Engineer: The target is 4a-hydroxytetrahydrobiopterin dehydratase from Paenibacillus: MQFMEEELREQVSKLEGWKLEQDTLVRKYMFNEYMKGIAFVDEVAAISEAFEHHPHITVDYKTVFLRLSAAEEEGLTALDIRQAHEFNEAFEKNR

The starting antibody Fv is: VH: QVQLVQSGAEVKKPGASVKVSCKAFGYTFTGHIIHWVRQAPGQGLEWVGWILPLRGVTRYAQKFQGRVTMTRDTSISTAYMELSRLRSDDTAVYYCARMPESDNPKEKDYWGQGTMVTVSS VL: DIQMTQSPSSVSASVGDRVTIACQASQSIIYFLNWYQQRPGKAPQLLIYKASSLYSGVPSRFSGSGSGTDFTLTINSLQPEDFATYYCQQLLKGPFTFGGGTKLEIK

Folding the sequences together gives this model.
């Protein structure tokens, strides 16, 4: 783990829509169309494969929830922040 | 034995398009992001965008949005970058590169040999 | 976009000298910074990743330090093969911008 607690909170505050729940980054994404949410999930999955780090994905109709926990029990890392930025970009492409 | 091999030099007129290819060897092509980076003669490096061949996910620098299209053909492990409405200031060497994306300490960067694109009247 | 400012743009030094090259990000990139060496006519080659991790096969006279916004590449006891251009790049958030480069020339 590379973050001090204060630094971690600052970085998360810059991630649009993400919140830190203990050691888990969480965000809710809302879509006007169900299939745009599915397209978003498809991009999330592809990005997660490339990063070798996979969020828990819940699809509730037009709402997608992502929970991104620390890999290997080491707490949140800069990789988690990097990956969350890519998920936000995927949302912007598919909203 | 990872290798990225790019297509040959191109000379184009302003207003034309160019499509540069990047063939990958020695690794699972779909599992890794390919970045495109250019360098004008005597200038620094400039990031153009990336493509993730798995699902064809792309990201472009805002400067190139609307003029660049990155694609791939997974059957021949080849990525492509097409730049349209060329201008003289698009003259550069264009590189494809695989850069580390995970925390895996054994990941390495790999660069193609570069493709010179010259745009002149 | 995250801007990367690299200084100096060039430096003249002699074999055996110690040289430092600075790279500053316009906002925190944590430690997502790479350093590259580029010899004339060649593609860049990775020297340092994650700000301070030496890439395999890179001589120990190279070191990187810093986090957040301020980063430094240090070359101790310059060798003839070290005269090249050096670039930093941030890899936290796209676009993955490079610094403007630092040309290291023999004095």
């Amino acid at each position: 783990m590379q973050f001090m607690e204060e630094e971690l909170r600052e970085q998360v505050s810059k991630l649009e829509g993400w919140k830190l729940e203990q050691d888990t980054l969480v965000r809710k994404y809302m879509f006007n169309e169900y299939m745009k949410g599915i397209a978003f999930v498809d991009e999330v999955a592809a990005i997660s494969e490339a990063f070798e780090h996979h969020p828990h994905i819940t699809v509730d109709y037009k709402t997608v929830f992502l929970r991104l926990s620390a890999a290997e029990e080491e707490g949140l890392t800069a990789l988690d922040i990097r990956q969350a930025h890519e998920f936000n970009e995927a949302f912007e492409k598919n909203r | 034995q990872v290798q990225l091999v790019q297509s040959g030099a191109e000379v184009k007129k302003p207003g034309a398009s160019v499509k540069v290819s990047c063939k990958a060897f020695g690794y699972t092509f779909t599992g890794h992001i390919i970045h495109w980076v250019r360098q004008a003669p005597g200038q620094g490096l400039e990031w153009v965008g990336w493509i993730l061949p798995l699902r064809g996910v792309t990201r472009y620098a805002q400067k190139f949005q609307g003029r660049v299209t990155m694609t791939r053909d997974t059957s021949i492990s080849t990525a492509y970058m097409e730049l349209s409405r060329l201008r003289s200031d698009d003259t550069a060497v264009y590189y494809c590169a695989r850069m580390p994306e995970s925390d895996n300490p054994k990941e390495k960067d790999y660069w193609g040999q570069g493709t010179m694109v010259t745009v002149s009247s | 976009d995250i801007q990367m400012t690299q200084s100096p743009s060039s430096v003249s030094a002699s074999v055996g000298d110690r040289v430092t090259i600075a790279c500053q990000a316009s906002q925190s990139i944590i430690y997502f910074l790479n350093w590259y060496q580029q010899r004339p006519g060649k593609a860049p080659q990775l020297l340092i990743y994650k700000a301070s991790s030496l890439y395999s096969g890179v001589p120990s006279r190279f070191s990187g330090s810093g986090s957040g916004t301020d980063f430094t590449l240090t070359i101790n006891s310059l060798q003839p093969e070290d005269f090249a251009t050096y670039y930093c790049q941030q890899l936290l958030k796209g676009p993955f911008t490079f610094g403007g480069g630092t040309k290291l020339e023999i004095k």

Analyst: All structures and outcomes here come from computation, not from experimental measurement.

Engineer: With each chain numbered sequentially, the first candidate pairs heavy W50->Q with light F96->Y. How does it fare?

Analyst: Heavy W50 rests against target E86, and light F96 against target R82. The pair ranks worse than the start. The tyrosine makes a hydrogen bond to E86, but the glutamine hardly reaches that residue. Losing the broad tryptophan ring may cost more than the new bond returns, though this candidate cannot separate the two.

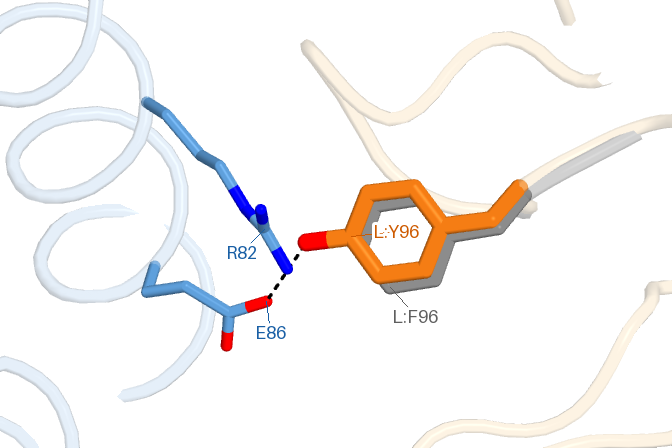
Light F96->Y beside target R82 and E86, with the old side chain gray, the new one orange and target residues blue. Only one of the repeated predictions is pictured each time, with dashes for its possible hydrogen bonds; a bond that most other predictions lack is treated as absent in the text.

Engineer: What about heavy L54->W?

Analyst: This CDR-H2 leucine lies against A46 and E49 on a target helix. The candidate comes out behind in the prediction. Tryptophan keeps the A46 contact and loses E49, so the rigid ring probably follows this surface less well than leucine.

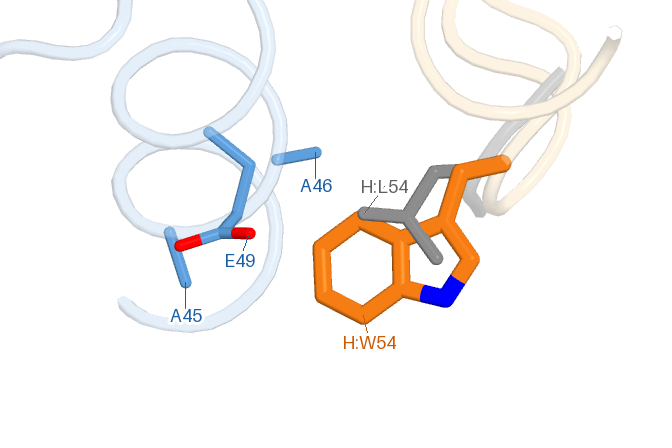
Heavy L54->W near target A45, A46 and E49.

Engineer: And heavy W50->R together with heavy S102->N?

Analyst: Heavy W50 touches target E86, while heavy S102 in CDR-H3 sits against target F51 and E52. Predicted binding is greatly reduced. The antibody has no reliable placement on the target, so there are no new contacts to show which mutation is responsible.

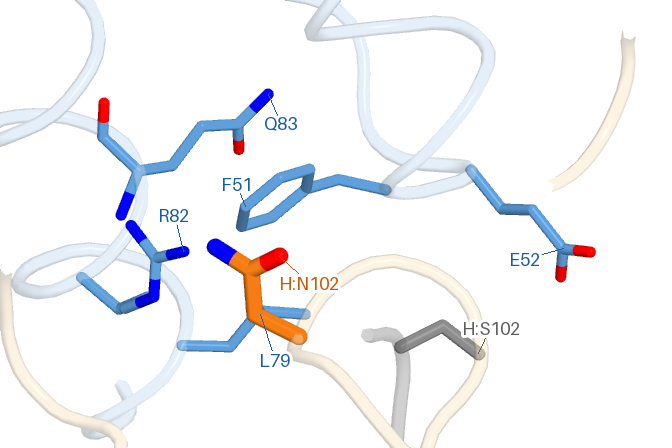
Heavy S102->N overlaid on the earlier pose, near target F51, E52 and R82.

Engineer: What happens with light S28->H?

Analyst: The serine, in CDR-L1, only grazes target Q11. This candidate ranks far worse, and its binding geometry is uncertain. Such a faint contact does not explain the size of the drop, although an imidazole ring might need more room than the site offers.

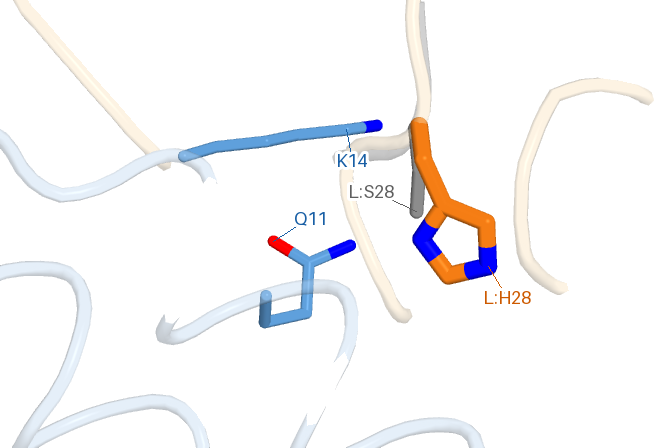
Light S28->H placed on the earlier pose, beside target Q11 and K14.

Engineer: How do heavy L54->F and light K93->N do together?

Analyst: Heavy L54 contacts target A46 and E49, and light K93 in CDR-L3 leans on target H85. The result is a much poorer predicted binder, with no dependable model of the complex. Both aromatic replacements at heavy 54 now appear in losing candidates, which suggests a poor fit for rings, but the light mutation could contribute here.

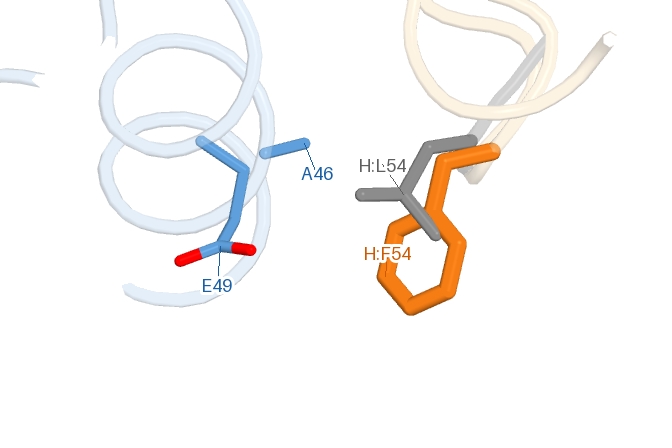
Heavy L54->F overlaid on the earlier pose, with target A46 and E49.

Engineer: What does heavy D103->G do?

Analyst: This CDR-H3 aspartate lies against target L79. The candidate falls far behind in the prediction and has no settled placement. Glycine removes the side chain and frees the backbone, so it may both give up the contact and loosen the loop.

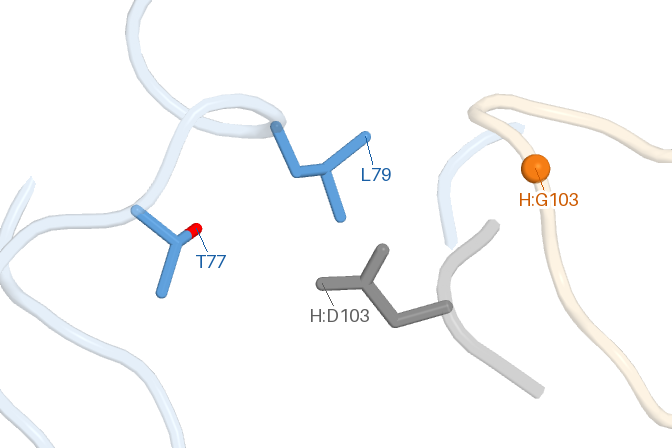
Heavy D103->G on the earlier pose, near target T77 and L79.

Engineer: Next is heavy G31->F with heavy L52->F.

Analyst: Heavy G31 in CDR-H1 just brushes target A50, and heavy L52 covers target A46 and A50. The pair ranks far worse, leaving no trustworthy structure to inspect. Alanines let a partner approach a helix closely, and a phenyl ring at either position could obstruct that approach.

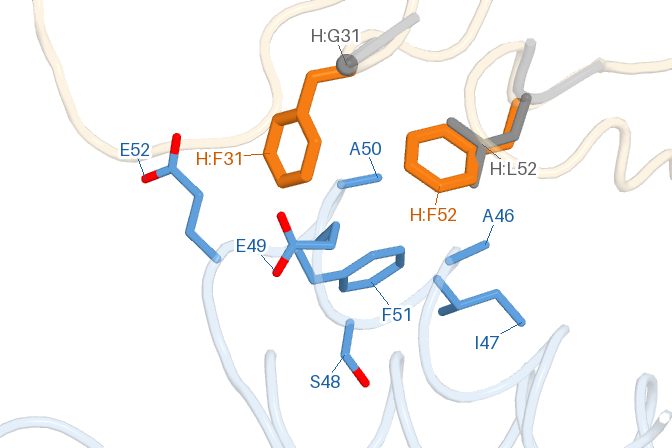
Heavy L52->F and G31->F laid onto the earlier pose, along target A46 through E52.

Engineer: What about heavy W50->R alone?

Analyst: It replaces the tryptophan resting on target E86. Predicted binding drops sharply, and the model finds no convincing arrangement. This mutation could therefore account for the earlier loss with heavy S102->N, whose own effect stays unknown. Arginine looks suited to a glutamate, but heavy R59 already pairs with E86 and target R82 is nearby, so another positive charge may be unwelcome.

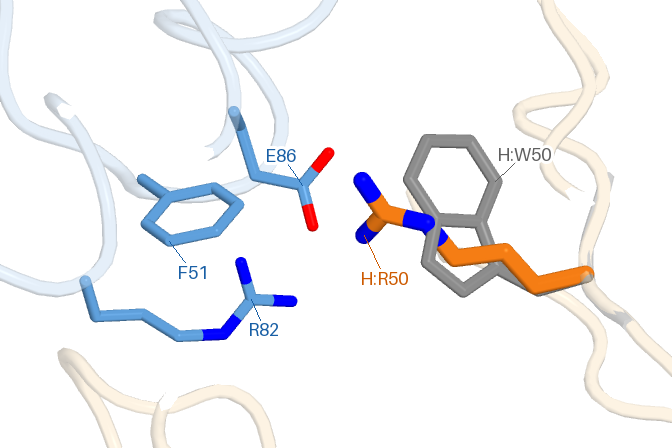
Heavy W50->R on the earlier pose, among target F51, R82 and E86.

Engineer: And heavy R59->I?

Analyst: Heavy R59 forms salt bridges with target E43 and E86, hydrogen bonds to the E86 backbone and touches target E89, though it sits near the like charge of target K93. Isoleucine makes a far poorer predicted binder, with no reliable pose. A short hydrocarbon can supply none of those polar interactions, which is the likely reason.

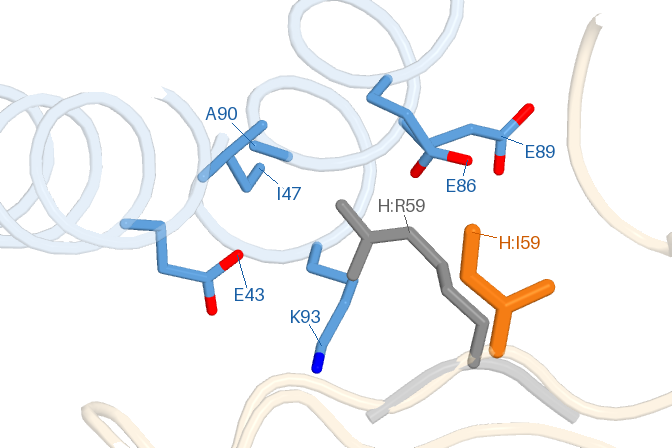
Heavy R59->I overlaid on the earlier pose, facing target E43, E86, E89 and K93.

Engineer: How does heavy R55->K compare?

Analyst: This CDR-H2 arginine touches target D42 and A46 and forms a salt bridge with D42. The candidate ranks better and becomes the running best. Lysine keeps the same contacts, salt bridge included, so they do not explain the gain.

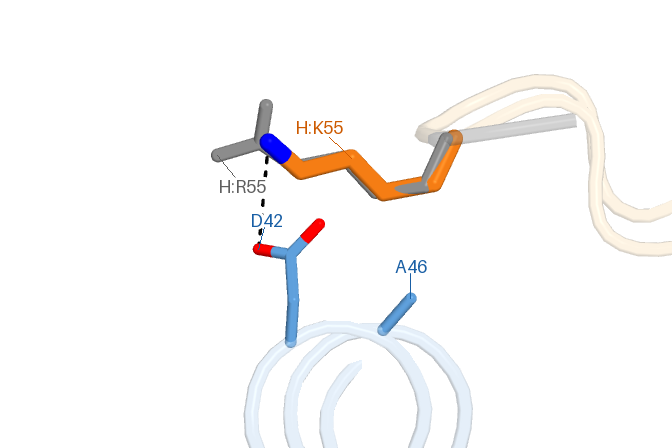
Heavy R55->K beside target D42 and A46.

Engineer: With heavy K55 carried forward, what does heavy R59->K do?

Analyst: This is the arginine bridging target E43 and E86. The candidate comes out far behind the running best, and its placement is unresolved. Since lysine and isoleucine both lose, charge alone seems insufficient. The site probably needs arginine's reach and its flat guanidinium group, which can donate hydrogen bonds in several directions.

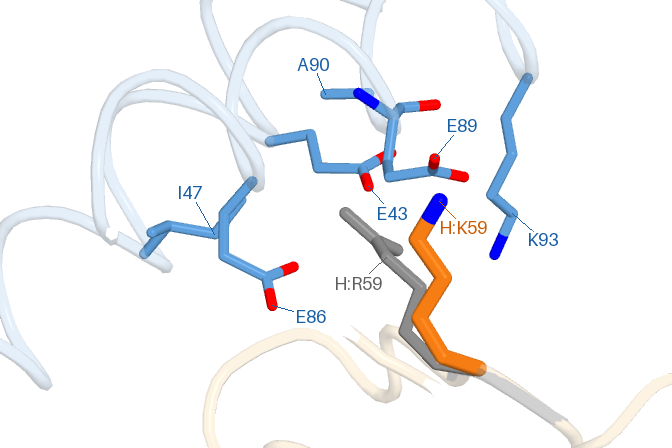
Heavy R59->K on the earlier pose, near target E43, E86, E89 and K93.

Engineer: What about light F32->R?

Analyst: In the running best, this CDR-L1 ring lies across target A78, L79 and R82. Predicted binding is much reduced, and no new contacts can be assigned with confidence. Arginine plausibly spoils a nonpolar contact while bringing a positive charge close to target R82.

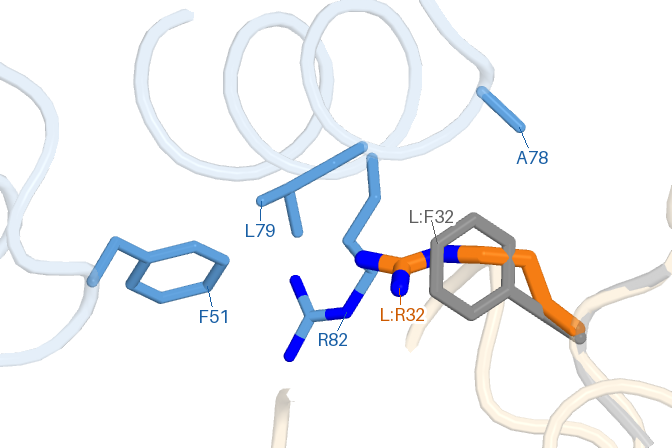
Light F32->R laid onto the earlier pose, with target F51, A78, L79 and R82.

Engineer: And light F96->Y by itself?

Analyst: The CDR-L3 phenylalanine touches target R82. This candidate is a better predicted binder, and the tyrosine joins the running best. Its hydroxyl allows hydrogen bonds to target R82 and E86, while heavy E101 gains a contact with target F51 and a backbone hydrogen bond to R82. A ring with a polar tip seems to suit this charged patch. That points to heavy W50->Q as the likely liability in the first candidate.

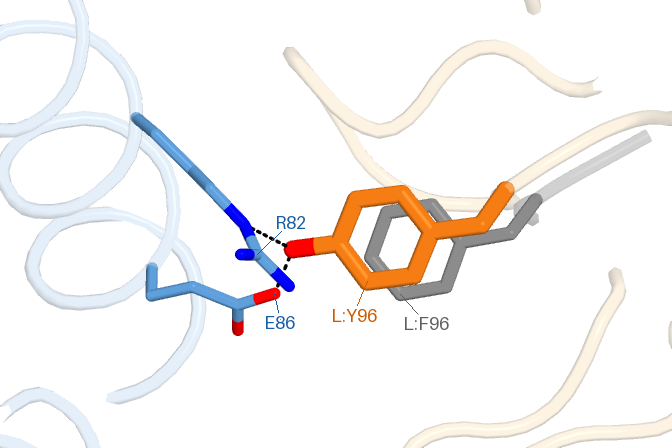
Light F96->Y with target R82 and E86.

Engineer: What comes of heavy K55->G plus heavy P100->I?

Analyst: Heavy K55 holds the salt bridge to target D42 and touches target A46, while heavy P100 in CDR-H3 scarcely meets target R82. Predicted binding is improved, and both mutations are carried forward. The glycine has no stable target contact, and the isoleucine still only skims R82, but heavy N104 now rests on target E52. The loops may settle differently, though neither mutation can be credited alone. The D42 salt bridge appears dispensable in this combination.

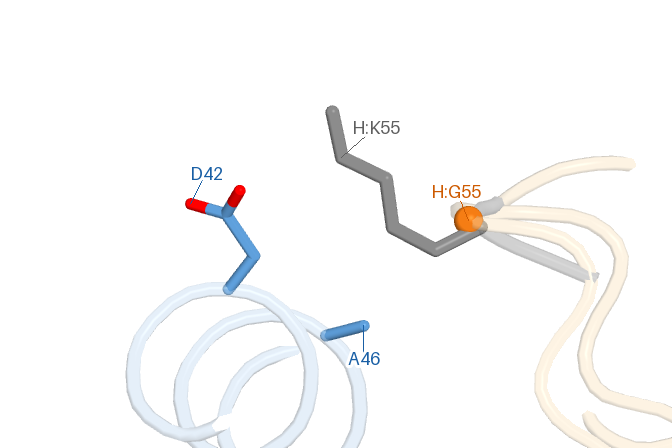
Heavy K55->G near target D42 and A46.

Engineer: How about heavy W50->Y with light K93->N?

Analyst: Heavy W50 meets target E86, and light K93 meets target H85. Predicted binding is essentially unchanged, so the running best stays. Each new residue keeps its contact and adds a hydrogen bond to the same partner, and heavy L52 reaches target I47. Heavy R59 trades its salt bridge with target E43 for one with E89, loses its bond to the E86 backbone and is no longer close to target K93. These gains and losses may cancel. Unlike glutamine or arginine, tyrosine preserves an aromatic face at heavy 50, which may be why it is tolerated.

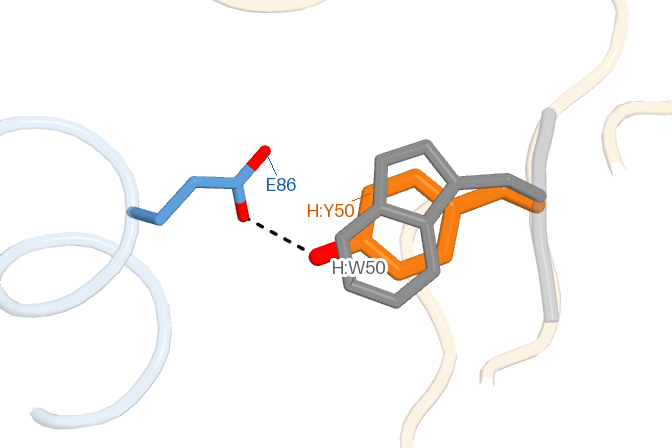
Heavy W50->Y beside target E86.

Engineer: What happens with heavy N104->Y and light I30->L?

Analyst: Heavy N104 touches target E52 and hydrogen bonds to it. Light I30 nestles among target F3, Q11, A78 and I81. The pair ranks worse. Tyrosine still touches E52 but lacks the hydrogen bond, and heavy S102 and D103 lose their contacts with target E52 and L79, respectively. The leucine keeps its neighbors and adds target E7, so the disturbed CDR-H3 seems the likelier cause.

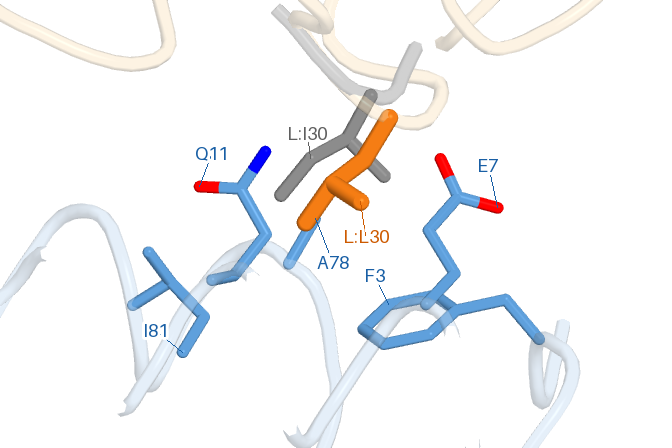
Light I30->L among target F3, E7, Q11, A78 and I81.

Engineer: And if light I30->L comes with light I29->V instead?

Analyst: Light I29 has no persistent target contact, and light I30 occupies the patch just described. This candidate ranks about level with the running best, and neither mutation is kept. Valine also stays off the target, while leucine exchanges target F3 for E7. Leucine thus looks acceptable, which strengthens the suspicion about heavy N104->Y without isolating it.

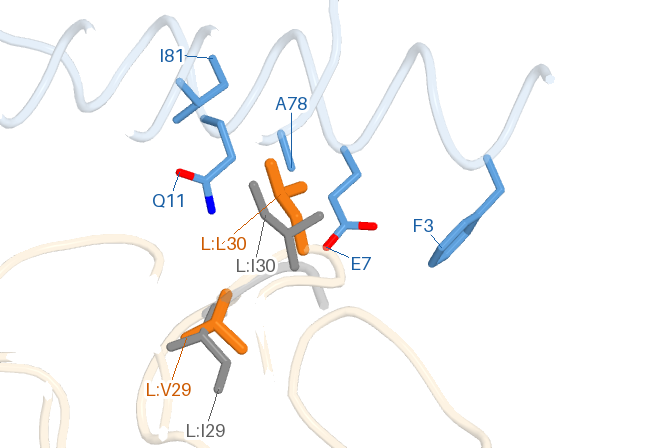
Light I30->L and I29->V, with target F3, E7, Q11, A78 and I81.

Engineer: What does light L92->W do?

Analyst: This CDR-L3 leucine sits against target I81 and R82. The candidate lands far behind in the prediction. Tryptophan keeps both contacts and adds target A78 and H85, but its neighbors lose theirs: heavy W50 leaves target E86, light I30 leaves target I81, and light S28 loses a hydrogen bond to target E7. The larger ring probably wedges the surrounding interface out of position.

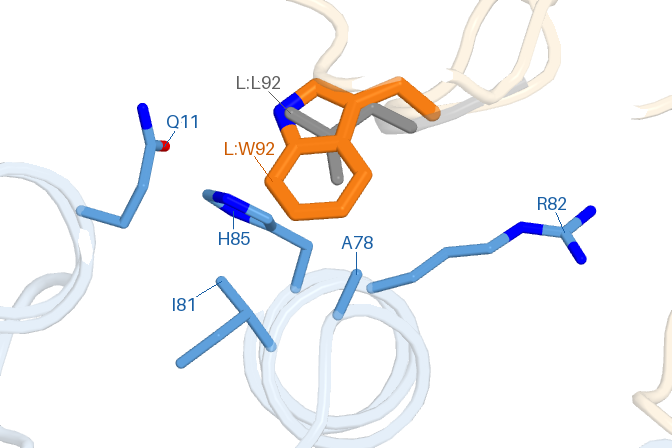
Light L92->W near target A78, I81, R82 and H85.

Engineer: Which design is best overall?

Analyst: It carries heavy R55->G, by way of lysine, along with heavy P100->I and light F96->Y, and it ranks far better than the start. Its interface is predicted with confidence, and in that model light Y96 retains the hydrogen bond to target E86. The sequence is: VH: QVQLVQSGAEVKKPGASVKVSCKAFGYTFTGHIIHWVRQAPGQGLEWVGWILPLGGVTRYAQKFQGRVTMTRDTSISTAYMELSRLRSDDTAVYYCARMIESDNPKEKDYWGQGTMVTVSS VL: DIQMTQSPSSVSASVGDRVTIACQASQSIIYFLNWYQQRPGKAPQLLIYKASSLYSGVPSRFSGSGSGTDFTLTINSLQPEDFATYYCQQLLKGPYTFGGGTKLEIK

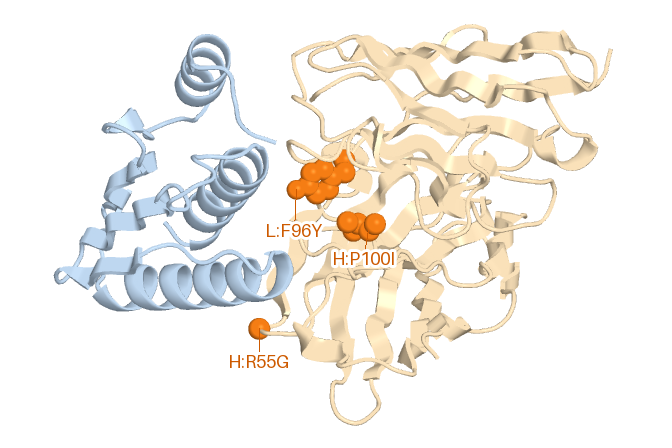
The whole final complex, with the target pale blue, the binder pale orange and side chains that differ from the start as orange spheres.

Engineer: What does this target want from a binder?

Analyst: The predictions favor a polar network around target R82 and E86, supported by aromatic rings. That means arginine at heavy 59 to span target E43 and E86, heavy E101 to pair with R82, and tyrosine at light 96. Around them sit phenylalanine at light 32 and tryptophan, or perhaps tyrosine, at heavy 50.

Along the helices they favor moderately sized aliphatic side chains: heavy L52 and L54 by target A46, and light I30 and L92 by target I81. In CDR-H3 they favor keeping the small polar residues heavy S102, D103 and N104 against target F51, E52 and L79. Heavy 55 can be glycine, at least alongside heavy I100.

The predictions argue against added bulk at light 28, light 92 and heavy 54, and against phenylalanines at heavy 31 and 52 together. They also disfavor arginine at heavy 50 or light 32, glycine at heavy 103, and even lysine in place of heavy R59. Extra contacts at one position appear to be worth little if the surrounding network gives way.